# Minibinder substitutions against spermidine N(1)-acetyltransferase

The target is spermidine N(1)-acetyltransferase from Actinomycetes.

Target sequence: MTPAGLTLVTPRLRMRPLRSADAERLHVHWNDPGVRRYLFDDEPVPTPLVLAIIERSDRDFAVHGYGLWTLTARGTATGELLGVSGLRRIDHGIELVCSVADRHRGEGLAVEACRAVLKYAFGTLGLDRVIAEIDAGNRESVRLAERLDMVRTRAEADATGLVRFEATAPWTGRDEAAIRRT

Starting binder sequence: SETDEEIAARWFKELAEHFAERRKEAIENAGKVSPEQHKANLENLDRHNIKYAIFIIKQYLLGQ

Computed backbone of the complex, before any changes:
């Protein structure tokens, strides 16, 4: 059984739950130096880890109604992988994650994808709060959190160098996504 | 269906097999690099294995 028919659609993006068929593209994407640097502490990402992440996302969709989505250009069934965005459970909450391929950065795709995820989280799932923990040196992700109207909730980076942002209900999100179930 | 513990055990096994194979390859290729680089390669593989085992623990066994 496929994990979920839930597709999010934005002006430029089709967002579809991760599938096992995505493993090769995700392996390439997550080992891209610009992506790997902050998302995986610049450590090589082995294929078994990619598969474990996909399986975790499948279970998250089944249990919680959220997980990770691939980002592809709208209007294609199997277009180029532009990135990944979604929600995952961590110790102290539900975390927003996002990565866009280096060659597509600076085009506003991350903010577009993340707004769709947040609109879904607050509007459809009724979540109360979504967090982002960001390496303080990752200035692009800090700016992204600010463009998403997330609020910095910790004045200083923690012992591991992370700052925290939060979005809470009611979230005033943009009108940028349609939610489709397939 | 599988419990979280059963899934974690399966991925621990898959990771261990992956890193054991990478370790065998590094040993077979020891003569192609300096002794210091060979030692660093093995230490890096062991560190990555431990890091990703901890990732699996956090994702499946600690409710993350």
């Amino acid at each position: 059984m496929t994990p979920a028919g839930l597709t999010l659609v934005t002006p430029r993006l089709r967002m579809r739950p991760l599938r096992s068929a995505d493993a090769e593209r995700l392996h390439v994407h997550w080992n891209d130096p610009g992506v790997r640097r902050y998302l995986f502490d610049d450590e090589p990402v082995p294929t078994p880890l990619v598969l474990a992440i996909i399986e975790r996302s499948d279970r998250d969709f089944a249990v919680h109604g959220y997980g990770l989505w691939t980002l592809t250009a709208r209007g294609t069934a199997t277009g180029e992988l532009l990135g990944v965005s979604g929600l995952r459970r961590i110790d102290h909450g539900i975390e927003l994650v996002c990565s866009v391929a280096d060659r597509h950065r600076g085009e506003g795709l991350a903010v577009e994808a993340c707004r769709a995820v947040l609109k879904y989280a607050f509007g459809t799932l009724g979540l109360d709060r979504v967090i982002a923990e960001i390496d303080a040196g990752n200035r692009e992700s800090v700016r992204l959190a600010e463009r998403l109207d997330m609020v910095r909730t910790r004045a200083e980076a923690d012992a591991t160098g992370l700052v925290r942002f939060e979005a809470t209900a009611p979230w005033t999100g943009r009108d940028e996504a349609a939610i489709r179930r397939t | 269906s599988e419990t979280d513990e059963e899934i974690a055990a399966r991925w621990f096994k898959e990771l261990a097999e992956h890193f054991a194979e990478r370790r065998k390859e590094a040993i077979e290729n020891a003569g192609k690099v300096s002794p210091e680089q060979h030692k660093a390669n093995l230490e890096n593989l062991d560190r990555h294995n431990i890091k990703y085992a901890i990732f699996i623990i956090k994702q499946y066994l600690l409710g993350q």

All structures and binding outcomes here are computed predictions, not measurements.

## The binder's N-terminus and the target's acidic loop

Round 1 puts phenylalanine in place of the binder's Glu2, and predicted affinity drops sharply. Glu2 sits in the N-terminal loop near the target's Glu55, so removing its negative charge might be expected to relieve repulsion. Yet the variant cannot be placed on the target with confidence, and the contacts don't explain why. The starting design remains the baseline, the best version so far and the one the next round builds on.

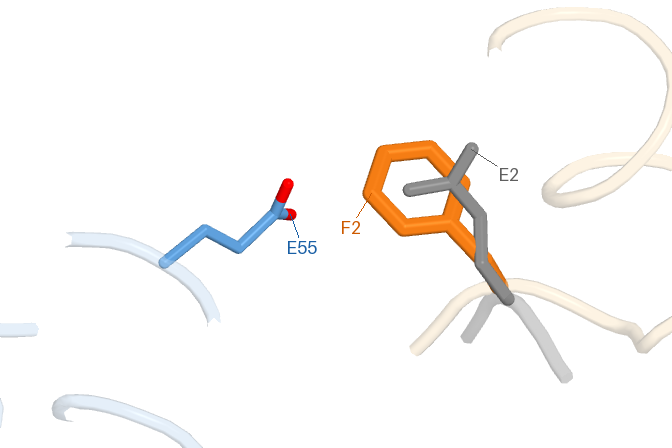
Phenylalanine (orange) in place of Glu2 (gray), overlaid on the baseline pose, with the target's Glu55 in blue. Only one of the repeated predictions is pictured each time, with dashes for its possible hydrogen bonds; the discussion ignores those that don't recur across predictions.

For the round 2 variant, with leucine in place of His48, predicted affinity improves greatly. The histidine, on binder helix 2, hydrogen-bonds to the target's Glu43 and rests against both Glu43 and Pro44. Leucine keeps only the packing against Glu43, which suggests that a nonpolar fit matters more here than the hydrogen bond. Elsewhere, the binder's Asp4 gains a salt bridge to the target's Arg56. Leu48 is carried forward.

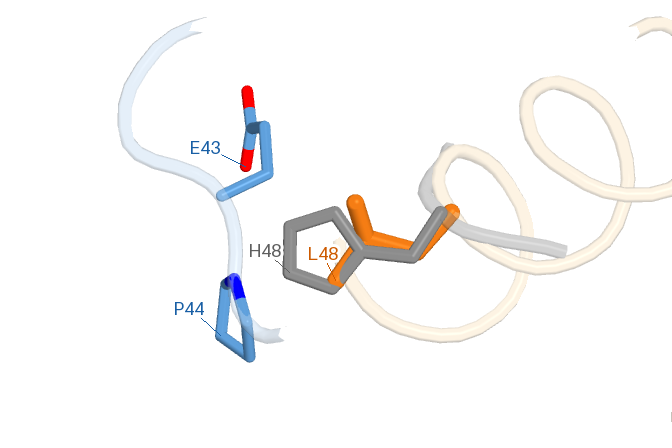
Leucine in place of His48, beside the target's Glu43 and Pro44.

## Along the target helix and its neighboring loop

In round 3, leucine in place of Trp11 seems strongly unfavorable to predicted binding. From binder helix 1, the tryptophan covers the target's Pro48, Leu51 and Ala52 and hydrogen-bonds to Glu55. Leucine reaches only Pro48, and the binder shifts, losing the salt bridge from its Asp4 to the target's Arg56. This pose probably depends on the broad indole ring, and the baseline keeps it.

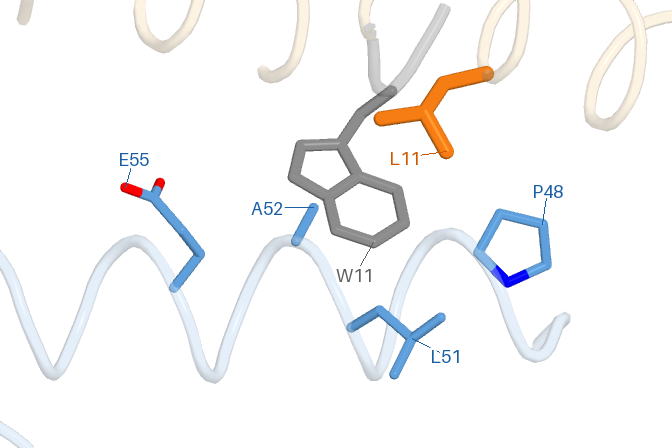
Leucine in place of Trp11, with the target's Pro48, Leu51, Ala52 and Glu55.

With histidine in place of Tyr60 in round 4, modelled affinity falls steeply. The tyrosine, late in binder helix 2, lies against the target's Arg56 and hydrogen-bonds to the backbone of Ala52 and Arg56. The histidine variant has no reliable bound arrangement, perhaps because its shorter side chain cannot span the same distance. Tyr60 stays.

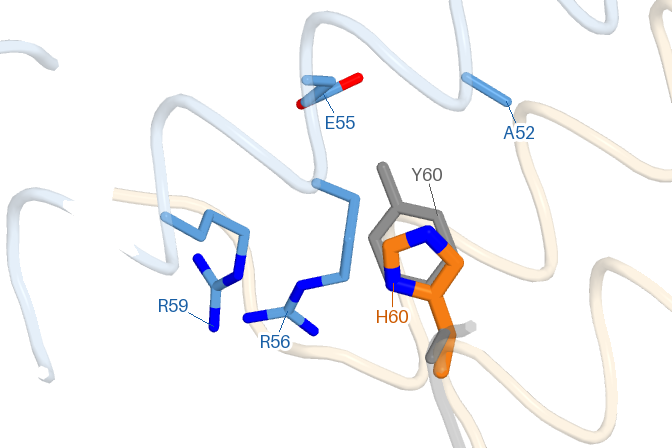
Histidine in place of Tyr60, overlaid on the baseline pose near the target's Ala52, Glu55, Arg56 and Arg59.

Round 5 combines lysine in place of Asn44 with valine in place of Gln59, both on binder helix 2, and predicted affinity improves. Asn44 has no consistent partner, whereas lysine forms a salt bridge with the target's Glu43 and a hydrogen bond to the backbone of Asp41, a sensible match for an acidic loop. Valine keeps glutamine's packing against the target's Arg56 and adds Glu55, while its backbone hydrogen bond goes to Arg59 instead of Arg56.

The binder also moves, bringing its Arg22 and Leu45 against the target's Glu43 and taking its Glu2 away from the target's Glu55. Neither substitution is tested alone, so the credit belongs to the pair, and both enter the baseline.

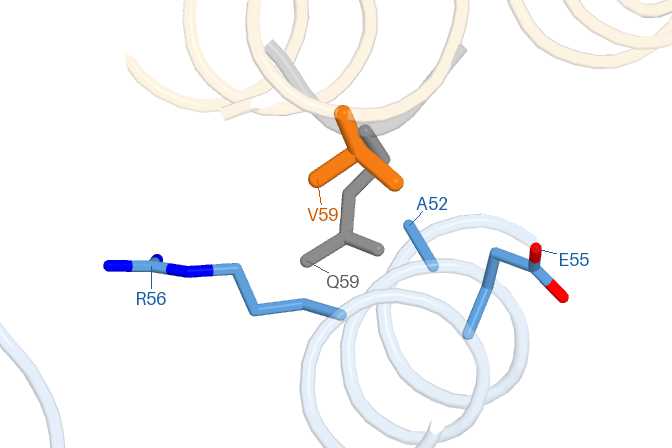
Valine in place of Gln59, with the previous binder overlaid on the new pose beside the target's Ala52, Glu55 and Arg56.

Valine in place of Phe55, in round 6, appears highly unfavorable to computed binding. This ring on binder helix 2 nestles among the target's Leu49, Ala52, Ile53 and Arg56, a largely hydrophobic patch. Valine only grazes Leu49, and the binder shifts, breaking links from its Arg22 and Lys44 to the acidic loop. Being nonpolar is apparently not enough without the bulk to cover the patch. The baseline is unchanged.

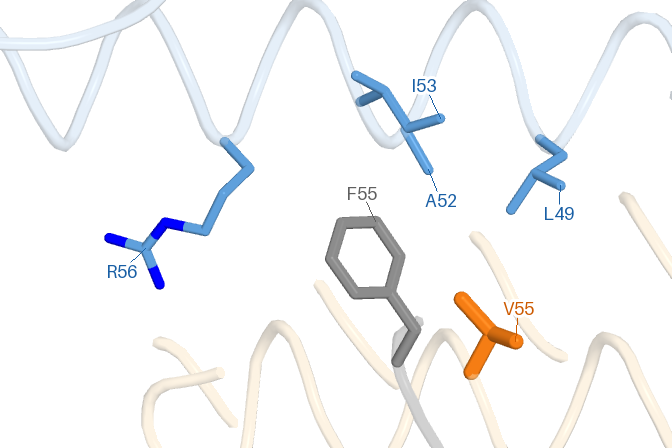
Valine in place of Phe55, facing the target's Leu49, Ala52, Ile53 and Arg56.

When round 7 puts valine in place of Arg22, predicted affinity decreases. The arginine reaches from binder helix 1 to form a salt bridge with the target's Glu43 and lean on Pro44. Short, uncharged valine makes no lasting contact, and in the altered pose the binder's Lys44 also loses its hold on the loop. Arg22 may therefore help steady the arrangement, and it is retained.

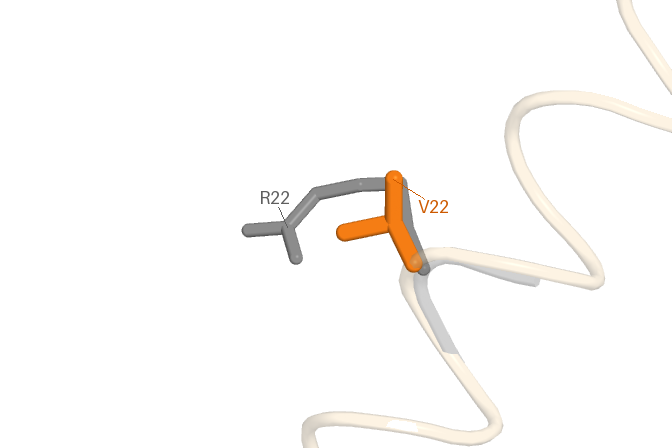
Valine in place of Arg22, with the previous binder overlaid on the new pose and no target residue near enough to show.

For round 8, with asparagine in place of Tyr60, modelled affinity declines. In the current baseline, this binder tyrosine rests against the target's Ala52 and Glu55. Asparagine merely brushes the target's Arg56, and the pose changes at the expense of contacts with the acidic loop. As with histidine, a smaller polar side chain seems unable to replace tyrosine's reach and surface. The substitution is dropped.

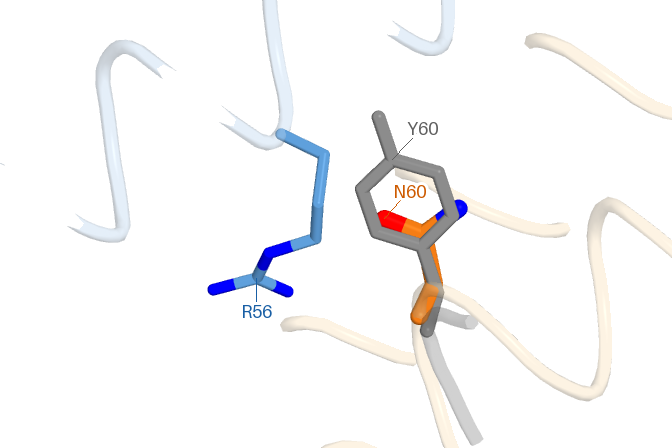
Asparagine in place of Tyr60, with the previous binder overlaid on the new pose near the target's Arg56.

## Around the target's prolines and the surfaces flanking them

In round 9, isoleucine in place of His18 together with tryptophan in place of Tyr60 looks very unfavorable to predicted binding. His18, on binder helix 1, sits against the target's Pro44 and Pro46, while the binder's Tyr60 meets the target helix. The double variant yields no trustworthy pose. Either the branched isoleucine or the larger tryptophan could fit poorly, but their effects cannot be separated. Neither is kept.

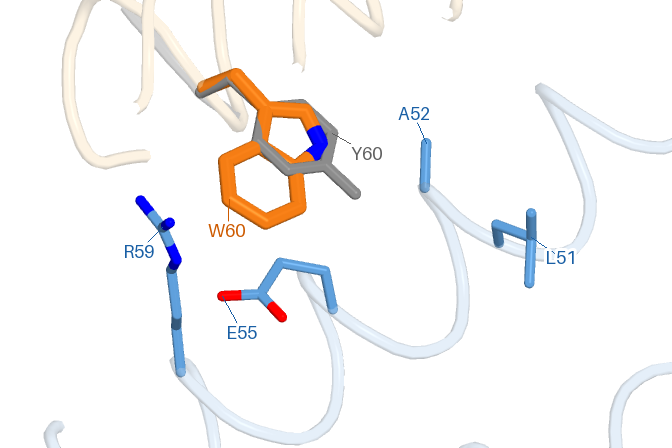
Tryptophan in place of Tyr60, overlaid on the baseline pose with the target's Leu51, Ala52, Glu55 and Arg59.

With phenylalanine in place of His18 in round 10, computed affinity plunges. Aromatic rings often stack well on proline, but this one contacts the target's Pro46 and Pro48 instead of Pro44 and Pro46. The binder is repositioned, and its Arg22 loses the salt bridge to the target's Glu43. Histidine's compact, polar ring may suit the edge of the acidic loop better, so the baseline stands.

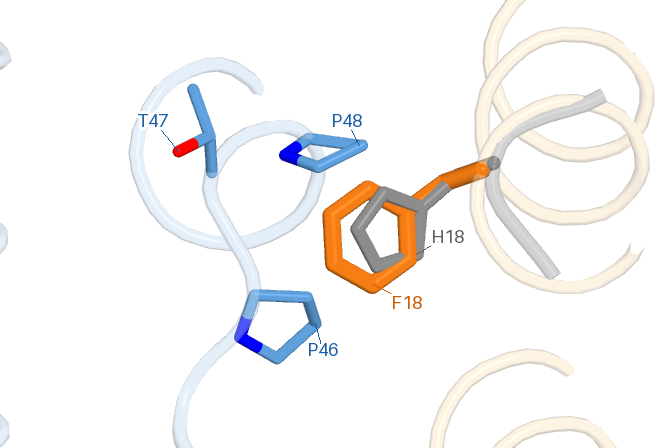
Phenylalanine in place of His18, with the previous binder overlaid on the new pose by the target's Pro46, Thr47 and Pro48.

For the round 11 variant, tyrosine in place of Arg22, predicted affinity weakens. Arginine's contacts with the target's Glu43 and Pro44 disappear, tyrosine finds no stable partner, and the binder's Lys44 again disengages as the pose shifts. Since both small valine and large tyrosine fall short, the likely requirement is a positive charge on a long, flexible side chain. Arg22 stays.

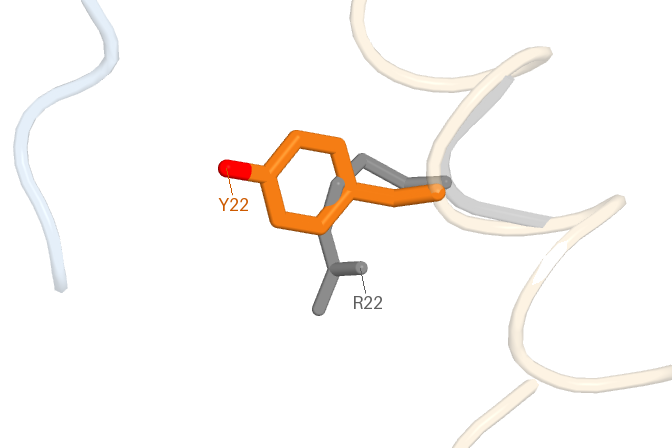
Tyrosine in place of Arg22, with the previous binder overlaid on the new pose and no target residue within drawing range.

Asparagine in place of His18, in round 12, is predicted to be strongly unfavorable to binding. Where histidine lies against the target's Pro44 and Pro46, asparagine meets only Pro48, and the displaced binder loses loop contacts from its Arg22 and Lys44. Taken with the phenylalanine result, this suggests that neither polarity nor aromaticity alone reproduces histidine's fit. His18 remains in the baseline.

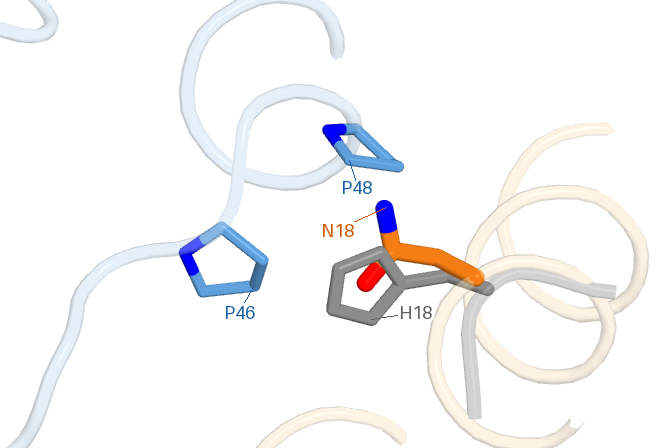
Asparagine in place of His18, with the previous binder overlaid on the new pose beside the target's Pro46 and Pro48.

## Across the binder's two helices

Round 13 puts proline in place of Arg47, and expected affinity falls a long way. In the baseline, this binder arginine forms a salt bridge with the target's Asp41, while the proline variant has no dependable pose. Proline removes the charge and lacks the backbone amide hydrogen that a helix needs, so distortion of helix 2 may add to the loss. It is not carried forward.

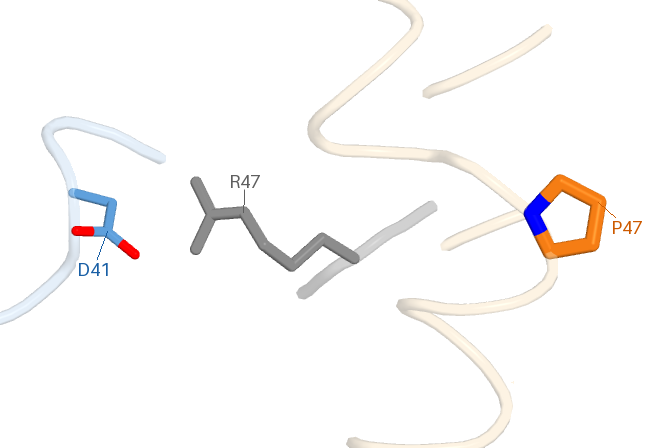
Proline in place of Arg47, overlaid on the baseline pose next to the target's Asp41.

For round 14, with leucine in place of Trp11 on the current baseline, predicted affinity improves. The tryptophan here touches the target's Pro48 and Leu51. Leucine keeps Pro48, the binder's Glu14 also settles against that proline, and the pose holds. Leu11 joins the baseline.

The same substitution is very costly in round 3, when tryptophan also contacts the target's Ala52 and Glu55. Those contacts are absent from the pose adopted in round 5, so there is probably less to lose, though that alone does not explain a gain.

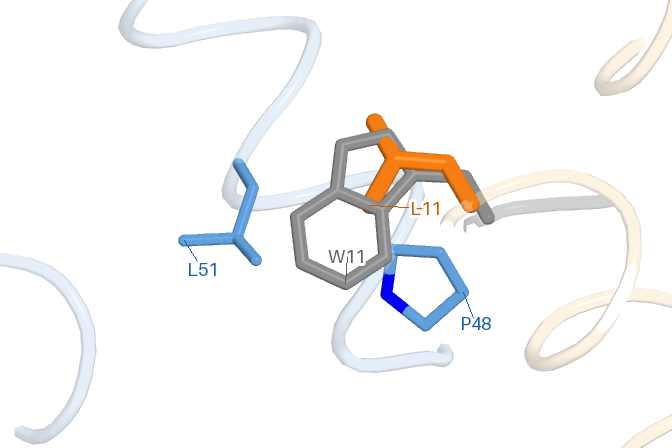
Leucine in place of Trp11, with the target's Pro48 and Leu51.

In round 15, tyrosine in place of Val59 seems severely unfavorable to modelled binding. The binder's valine fits against the target's Glu55 and Arg56, with its backbone hydrogen-bonded to Arg59. No convincing pose emerges with tyrosine, plausibly because a bulky, rigid ring crowds a spot where the helices approach closely. Val59 is retained.

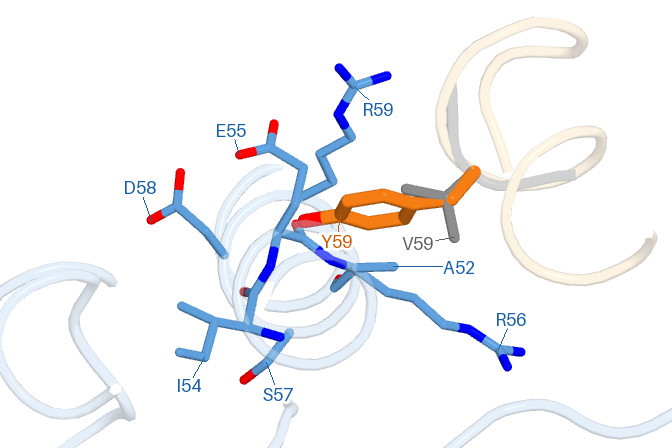
Tyrosine in place of Val59, overlaid on the baseline pose among target residues including Ala52, Glu55, Arg56 and Arg59.

## What the target wants across the interface

The best design overall comes from round 14 and carries Leu11, Lys44, Leu48 and Val59. It is predicted to bind far better than the start, and its interface is modelled with confidence.

Final binder sequence: SETDEEIAARLFKELAEHFAERRKEAIENAGKVSPEQHKANLEKLDRLNIKYAIFIIKVYLLGQ

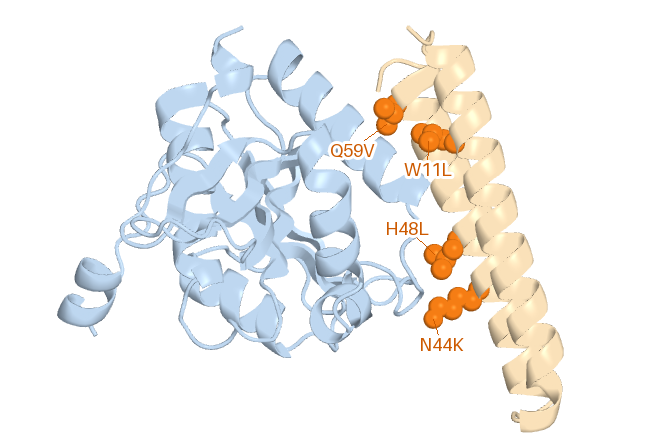
The final complex, with the target pale blue, the binder pale orange and the side chains that differ from the start as orange spheres.

At the target's acidic loop, around Asp41 and Glu43, the predictions favor long, positive side chains backed by nonpolar packing. The binder supplies the charge through Arg22, Lys44 and Lys51, and the packing through Leu45 and Leu48. Over the target's Pro46 and Pro48, they favor histidine at binder position 18 and, in the final pose, leucine at 11. The binder's Leu15 and Tyr52 also cover this stretch, though neither is varied.

Against the target helix, the preferred binder residues are a large hydrophobic ring at 55, tyrosine at 60 and compact valine at 59, whose benefit is seen only together with Lys44.

The predictions argue against shrinking binder positions 55 or 60, putting a bulky ring at 59, removing the charge at 22, replacing His18, or introducing proline at 47 or phenylalanine at 2. At position 11, the favored size depends on how the rest of the binder sits on the target.